# Mutating a nanobody against a Salmonella DUF551 protein

The target is a DUF551 domain-containing protein from Salmonella enterica.

Target sequence: MVATGATNSPVTPDGWIRCSERMPNDKDYVWCWGKSYGWTECDTFEGYYDWSRNKWWAVTDDVEEPASKVTHWMLLPEPPQQEVK

Starting nanobody, numbered sequentially along the chain: QVQLVESGGGLVQAGGSLRLSCAASGFTVSSYLMHWYRQAPGKEREWVAAILSGNGNTHYADSVKGRFTISRDNAKNTVYLQMNSLKPEDTAVYYCNVGIDDDYGDPVNYWGQGTQVTVSS

The two are predicted to dock like this:
């Protein structure tokens, strides 16, 4: 096995951004790695960071719940662009 | 015991400058997202600026972009807010803030006592 390709910065899996390195824009929806309310283990969820309140929120269906232990996030993919205009 | 102590406030004329300091103890400022907030009389507390752990990237509220600069000195365990081109609207008590998880993993916000900034016209 070859792990040397990650020797310069092997700290995160593909596409994840550490909160210690960069935070998302205020209230932008992103994929999060952390805990939604009541979770005992970290997992992925869609959420956002509220700079005004220093709080992460998990977003499900039609509910927002507090989140904690958010250490990583990832941009949601942009919608496909309309071809040829 | 987490403690934040703000200083550097005062009375200044519009267009002037001040530098606020937030001396921290009980934690290392470079390990946490650090914020400045402010609260004017009769208004809700408003976020002003933040500096990230790790690389030290900064974020600012629109109302202060280009005029305020947050920074830190890790050797002194201190966060600063350099305020330039001050306006009467900047008059407020300024607070330093950090969120640190408790033993259950819930974020707890810690605040200093604040430092008054008064900008006269």
């Amino acid at each position: 096995m070859v792990a040397t390709g990650a020797t310069n910065s092997p700290v995160t899996p593909d596409g994840w951004i550490r909160c210690s390195e960069r935070m998302p824009n205020d209230k932008d929806y992103v994929w999060c790695w952390g805990k939604s309310y009541g979770w005992t283990e970290c997992d992925t969820f869609e959420g956002y960071y509220d700079w005004s309140r220093n709080k992460w929120w998990a977003v499900t269906d039609d509910v927002e719940e507090p989140a904690s232990k958010v250490t990583h996030w990832m941009l949601l993919p942009e919608p496909p662009q309309q071809e040829v205009k | 015991q987490v403690q934040l102590v703000e200083s550097g406030g005062g009375l200044v004329q519009a267009g002037g400058s001040l530098r606020l300091s937030c001396a921290a103890s009980g934690f290392t400022v470079s390990s946490y997202l650090m914020h400045w907030y402010r609260q004017a009389p009769g208004k809700e507390r408003e976020w002003v600026a933040a500096i990230l752990s790790g690389n030290g990237n900064t974020h600012y509220a629109d109302s202060v972009k280009g005029r305020f600069t947050i920074s830190r000195d890790n050797a002194k365990n201190t966060v600063y807010l350099q305020m330039n081109s001050l306006k009467p609207e900047d008059t407020a008590v300024y607070y330093c803030n950090v969120g640190i998880d408790d033993d259950y993993g819930d974020p707890v916000n810690y605040w200093g006592q604040g430092t008054q900034v008064t900008v006269s016209s």

All structures and binding outcomes here are computed predictions, not measurements.

## Step 1: Asn109Asp

With Asn109Asp in the nanobody's CDR3, predicted affinity falls. The mutation turns a neutral amide into a negative charge, but neither version has a reliable placement on the target, so contacts cannot explain the drop. The starting design remains the parent sequence.

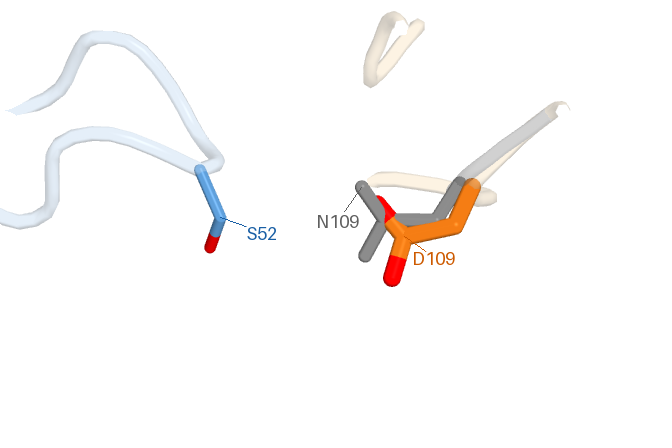
Asn109Asp near target Ser52, with the old binder laid onto the new pose, the old side chain gray, the new one orange and target residues blue. These views use one predicted model apiece and draw its polar contacts as dashes; some don't hold up in repeat predictions, and the text doesn't count them.

## Step 2: Leu33Tyr

Leu33Tyr, in CDR1, is predicted to bind worse and is dropped. Tyrosine brings an aromatic ring and a hydroxyl, but the complex stays too uncertain to show what they do.

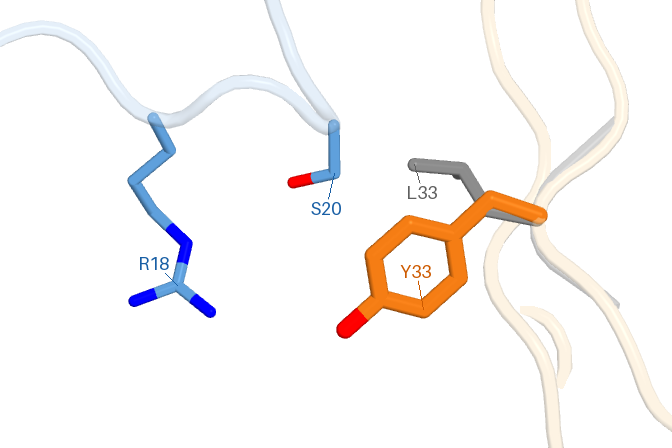
Leu33Tyr with target Arg18 and Ser20, the old binder laid onto the new pose.

## Step 3: Ser53Leu

Computed binding is essentially unchanged by Ser53Leu in CDR2. The larger, nonpolar side chain finds no consistent partner on the target, and the parent sequence stays as it is.

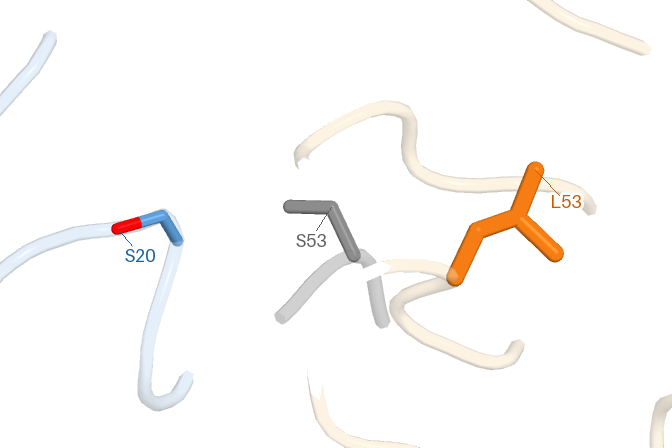
Ser53Leu beside target Ser20.

## Step 4: His35Ile

His35Ile, in CDR1, is predicted to boost binding greatly. Where the histidine version has no dependable pose, the isoleucine rests against target Trp51 and Asn54. A branched hydrocarbon probably suits the broad indole of Trp51 better than a polar imidazole, which is costly to bury without hydrogen-bond partners. This variant becomes the parent sequence.

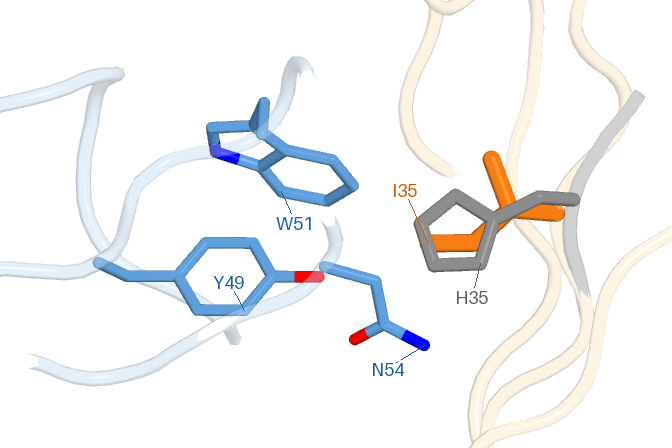
His35Ile with target Tyr49, Trp51 and Asn54.

## Step 5: His59Ser

Predicted affinity falls with His59Ser in CDR2. The histidine hydrogen-bonds to the backbone of target Met23 and lies against both Met23 and Trp51. Serine only grazes Trp51, and binder Pro107 also loses its contact with target Ser68. The short side chain seems unable to supply either the ring's surface or its reach, so His59 stays.

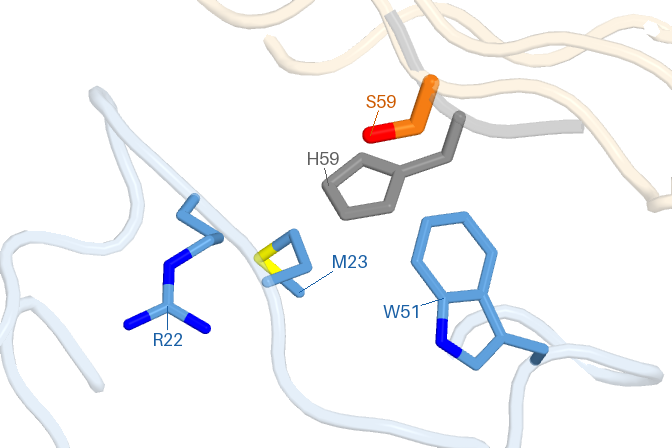
His59Ser with target Arg22, Met23 and Trp51.

## Step 6: Leu52Pro

Leu52Pro, also in CDR2, is far inferior by the score. The leucine lies along the target loop formed by Ser20, Glu21, Arg22 and Met23, whereas the proline variant has no trustworthy pose. Proline removes much of that packing surface and may also distort the CDR2 backbone. Leu52 is retained.

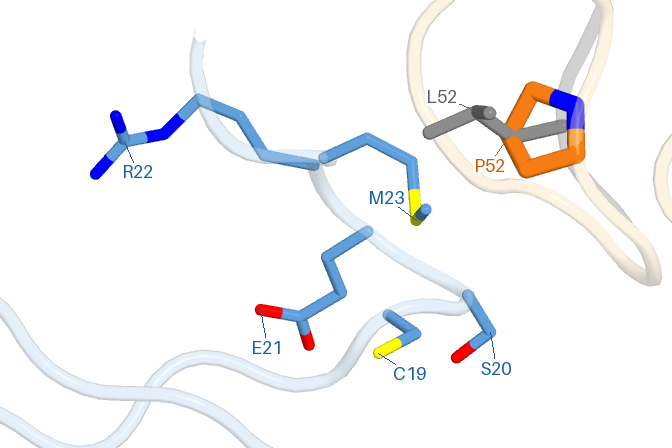
Leu52Pro with the target loop from Cys19 to Met23.

## Step 7: Val98Arg

Computed binding goes down sharply with Val98Arg in CDR3. Both side chains only brush target Asn54, but the whole pose moves. Binder Leu33 gains contact with target Trp51, the backbone of binder Trp47 bonds to target Ser52, and binder Asp106 forms a salt bridge with target Lys55.

Meanwhile, binder Tyr37 loses its hydrogen bonds to the backbone of target Trp51 and Asn54, and binder Asn97 loses its bond to Asn54. The bulkier residue probably acts indirectly, unsettling bonds worth more than those it brings. The mutation is dropped.

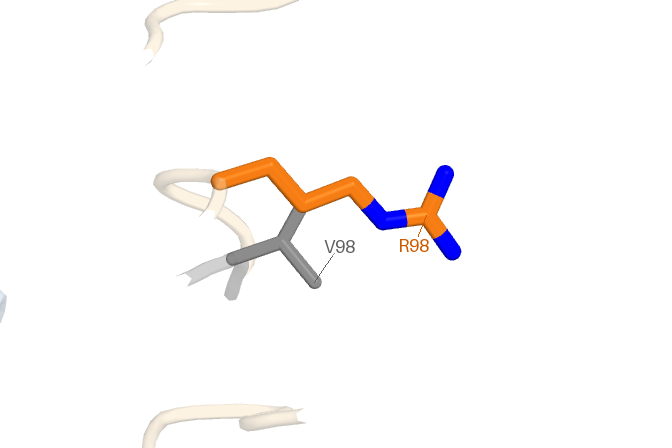
Val98Arg, with no target residue close enough to be drawn.

## Step 8: Asp101Tyr

Asp101Tyr, in CDR3, is predicted to diminish binding. The aspartate sits against target Lys69 and forms a salt bridge with it. Tyrosine contacts target Ser68 and Lys69 and hydrogen-bonds to the Lys69 backbone, but the charge pairing is gone, as is the contact between binder Pro107 and Ser68. The added surface apparently does not cover those losses, and Asp101 stays.

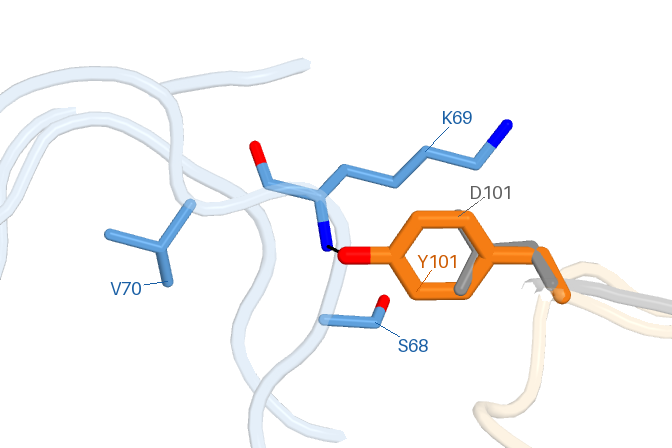
Asp101Tyr with target Ser68, Lys69 and Val70.

## Step 9: Asp101Leu

With Asp101Leu, predicted affinity falls steeply. Leucine still touches target Lys69 but offers nothing to its positive charge. Binder Asn109 also loses its hydrogen bond to the backbone of target Asn54. Nonpolar contact alone seems a poor substitute for the salt bridge, and the parent sequence is unchanged.

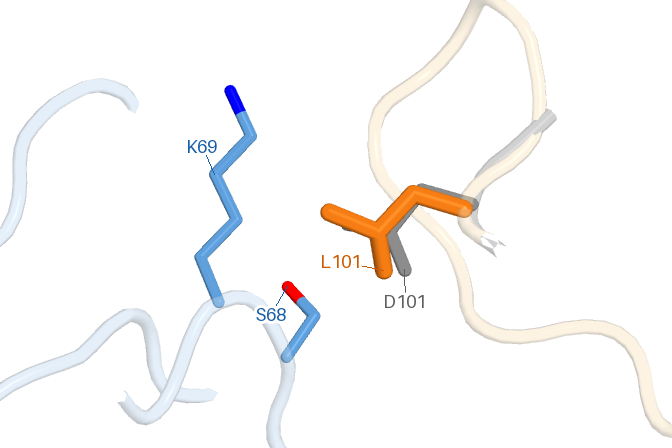
Asp101Leu with target Ser68 and Lys69.

## Step 10: Asp101Trp

Asp101Trp is predicted to bind much worse and is not kept. The indole lies against target Ser68 and Lys69 without a salt bridge or hydrogen bond. Every replacement tried here removes the negative charge and loses ground. Tyrosine may lose least because it retains a polar link to Lys69.

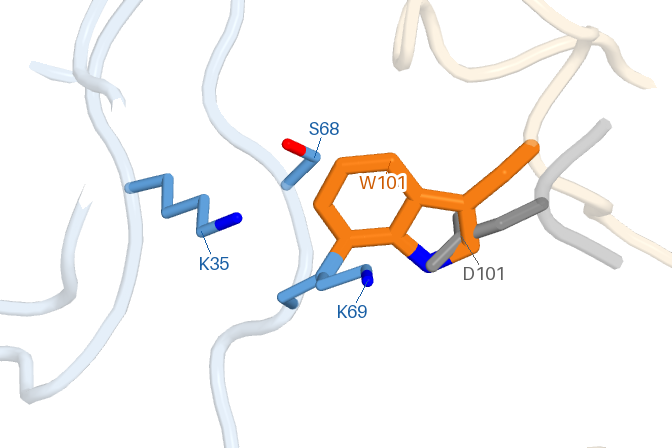
Asp101Trp with target Lys35, Ser68 and Lys69.

## Step 11: Ser53Ile

Computed binding goes down with Ser53Ile, so serine stays. Serine lightly touches target Ser20, while isoleucine has no lasting contact. Elsewhere, binder Leu33 meets target Trp51 and binder Asn55 bonds to the backbone of target Glu21. However, binder Tyr37 loses its bond to the backbone of target Asn54, and binder Asp101 loses both its packing and its salt bridge with target Lys69.

These distant losses may account for the drop. As with leucine on the starting design, a larger hydrophobic residue here brings no predicted benefit.

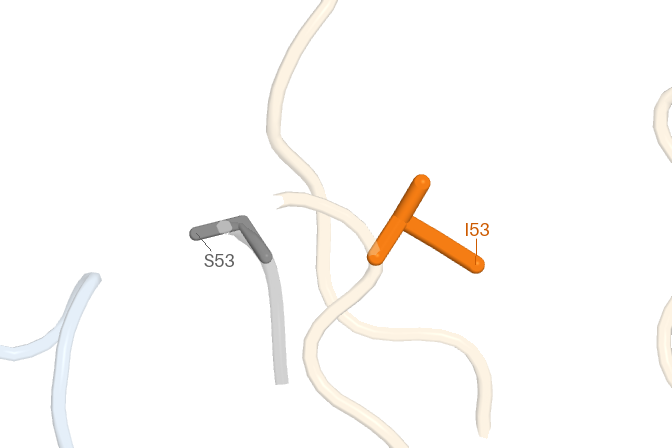
Ser53Ile, with the old binder laid onto the new pose and no target residue close enough to be drawn.

## Step 12: Leu52Glu

Leu52Glu is predicted to diminish binding severely. Leucine's contacts from target Ser20 to Met23 give way to a complex that cannot be placed with confidence. Although that loop contains Arg22, it also holds Glu21, and it appears to need nonpolar cover more than a carboxylate. The parent sequence keeps Leu52.

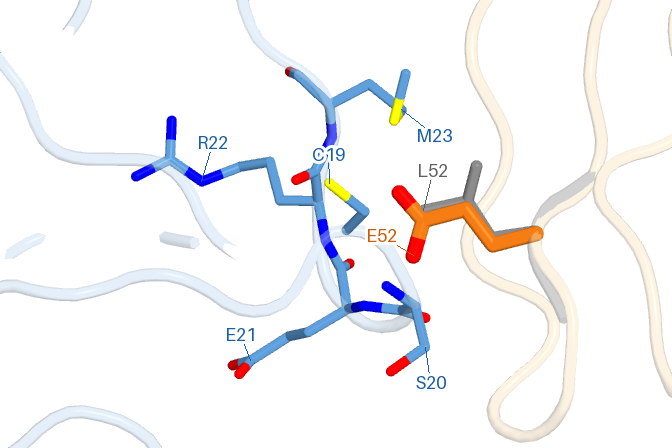
Leu52Glu with target Cys19 to Met23, the variant laid onto the earlier design's pose.

## Step 13: Ala50Ile

Ala50Ile, in CDR2, is far inferior by the score and is discarded. The alanine methyl sits against target Trp51, and with isoleucine the pose becomes unreliable. There is probably little spare room here, so the side chain that suits Trp51 from position 35 crowds it from position 50.

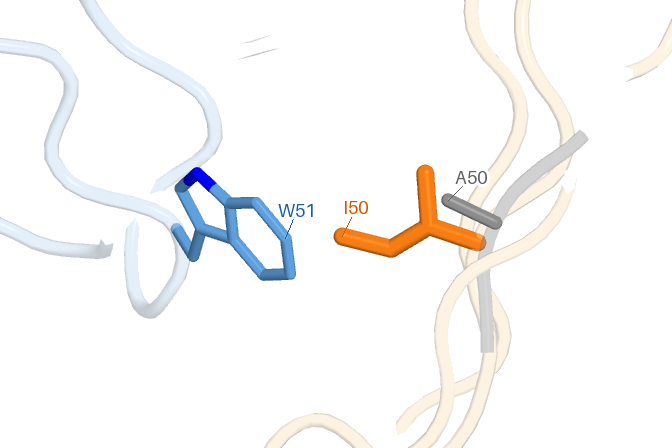
Ala50Ile beside target Trp51.

## Step 14: Val98Ile

Predicted affinity falls with Val98Ile. Like valine, isoleucine makes only marginal contact with target Asn54. Binder Leu33 gains contact with target Trp51, and the backbones of binder Trp47 and Ile100 bond to target Ser52 and Asn54, respectively.

In exchange, binder Ile35 leaves Asn54, and binder Tyr37 loses its bonds to the Trp51 and Asn54 backbone. Both enlargements at position 98 cost these Tyr37 bonds, which suggests that they matter and that valine helps preserve them. Val98 stays.

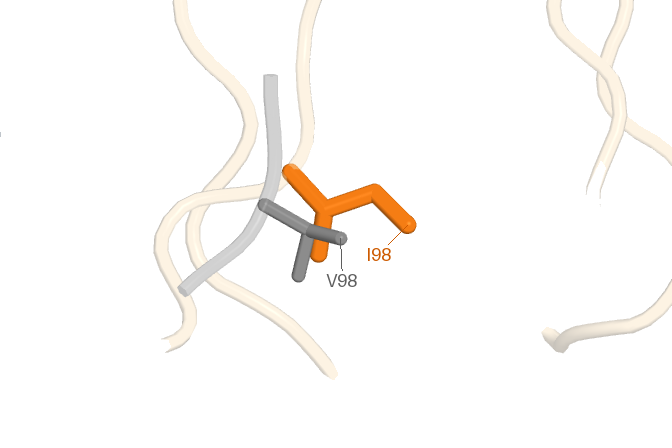
Val98Ile, with no target residue close enough to be drawn.

## Step 15: Leu52Ala

Leu52Ala is predicted to bind far worse. Alanine only skims target Cys19, Ser20 and Glu21, and no longer reaches Arg22 or Met23. Binder Asn55 gains contact with Glu21, while binder Asn109 loses its bond to the backbone of target Asn54. Together with proline and glutamate, this suggests that position 52 needs both the size and the nonpolar character of leucine, which is retained.

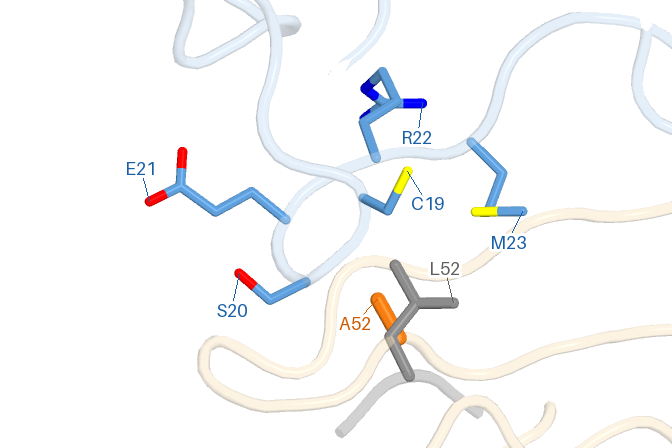
Leu52Ala with the target loop from Cys19 to Met23.

## Step 16: Asn55Lys

With Asn55Lys in CDR2, predicted affinity rises. The asparagine makes only glancing contact with target Ser20, whereas lysine forms a salt bridge with target Glu21. Its length and positive charge likely let a little-used position engage the acidic residue of the loop that binder Leu52 covers. Asn55Lys joins His35Ile in the parent sequence.

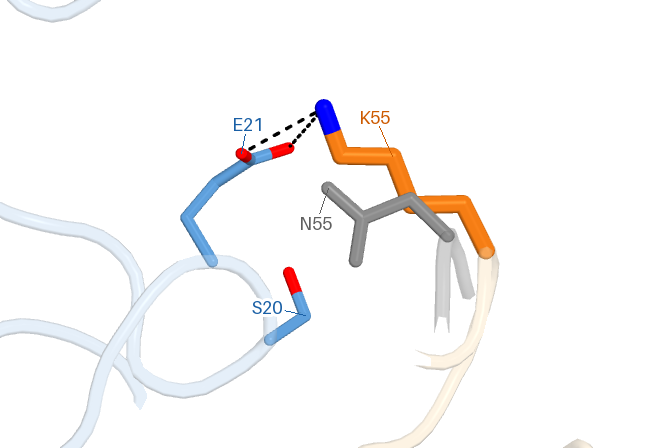
Asn55Lys with target Ser20 and Glu21.

## Step 17: Pro107Arg

Computed binding goes up with Pro107Arg in CDR3, and the mutation is kept. Proline sits loosely near target Lys55, Ala67 and Ser68. Arginine lies against target Asn54 and hydrogen-bonds to it, while its backbone bonds to target Lys55.

The rest of CDR3 gains too. Binder Asp101 meets target Ser68, and binder Tyr104 and Gly105 form backbone-to-backbone hydrogen bonds with target Gly38 and Ala67, respectively. The benefit may come both from the long polar side chain and from freeing the loop of proline's constraint.

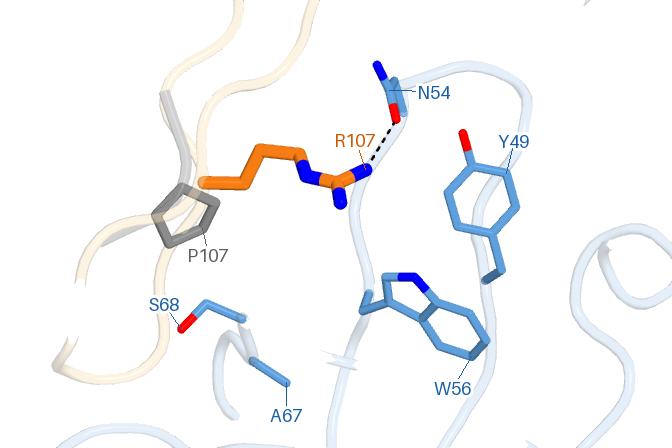
Pro107Arg with target Tyr49, Asn54, Trp56, Ala67 and Ser68.

## The resulting design

The best design overall is His35Ile/Asn55Lys/Pro107Arg. It is predicted to bind far better than the starting nanobody, and its interface is modelled with confidence.

Final sequence: QVQLVESGGGLVQAGGSLRLSCAASGFTVSSYLMIWYRQAPGKEREWVAAILSGKGNTHYADSVKGRFTISRDNAKNTVYLQMNSLKPEDTAVYYCNVGIDDDYGDRVNYWGQGTQVTVSS

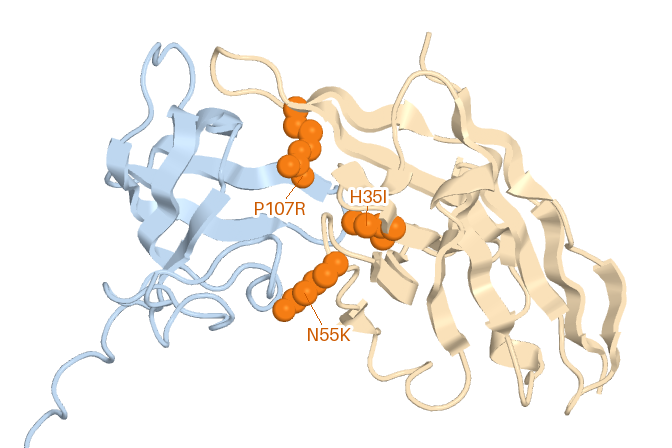
The whole final complex, with the target pale blue, the binder pale orange and the side chains that differ from the start as orange spheres.

## What this target wants from a binder

Around target Trp51, the predictions favor closely fitted, mostly nonpolar side chains: isoleucine at binder position 35, a small alanine at 50, the framework Trp47, and His59, which also bonds to the backbone of target Met23. Along the target's Ser20 to Met23 loop, they favor leucine at 52 and lysine at 55 to pair with Glu21, with binder Asn57 bonding to the Glu21 backbone.

Target Asn54 draws polar partners. Binder Tyr37, Asn97, Arg107 and Asn109 all hydrogen-bond to its side chain or backbone, and valine at 98 appears to support that arrangement.

The nearby target lysines suit an acidic CDR3. Aspartate is preferred at binder position 101, although in the final model it bonds to the backbone of target Lys69 while binder Asp103 supplies the salt bridge. Binder Asp106 pairs with target Lys55. The roles of Asp103 and Asp106 rest on modelled contacts alone, since neither is mutated.

The predictions disfavor added bulk at binder positions 50 and 98, proline, glutamate or alanine at 52, a short serine at 59, and hydrophobic or aromatic replacements at 101. Larger hydrophobic residues at 53 offer no gain. Overall, they favor new contacts that preserve the packing on Trp51 and the hydrogen bonds around Asn54.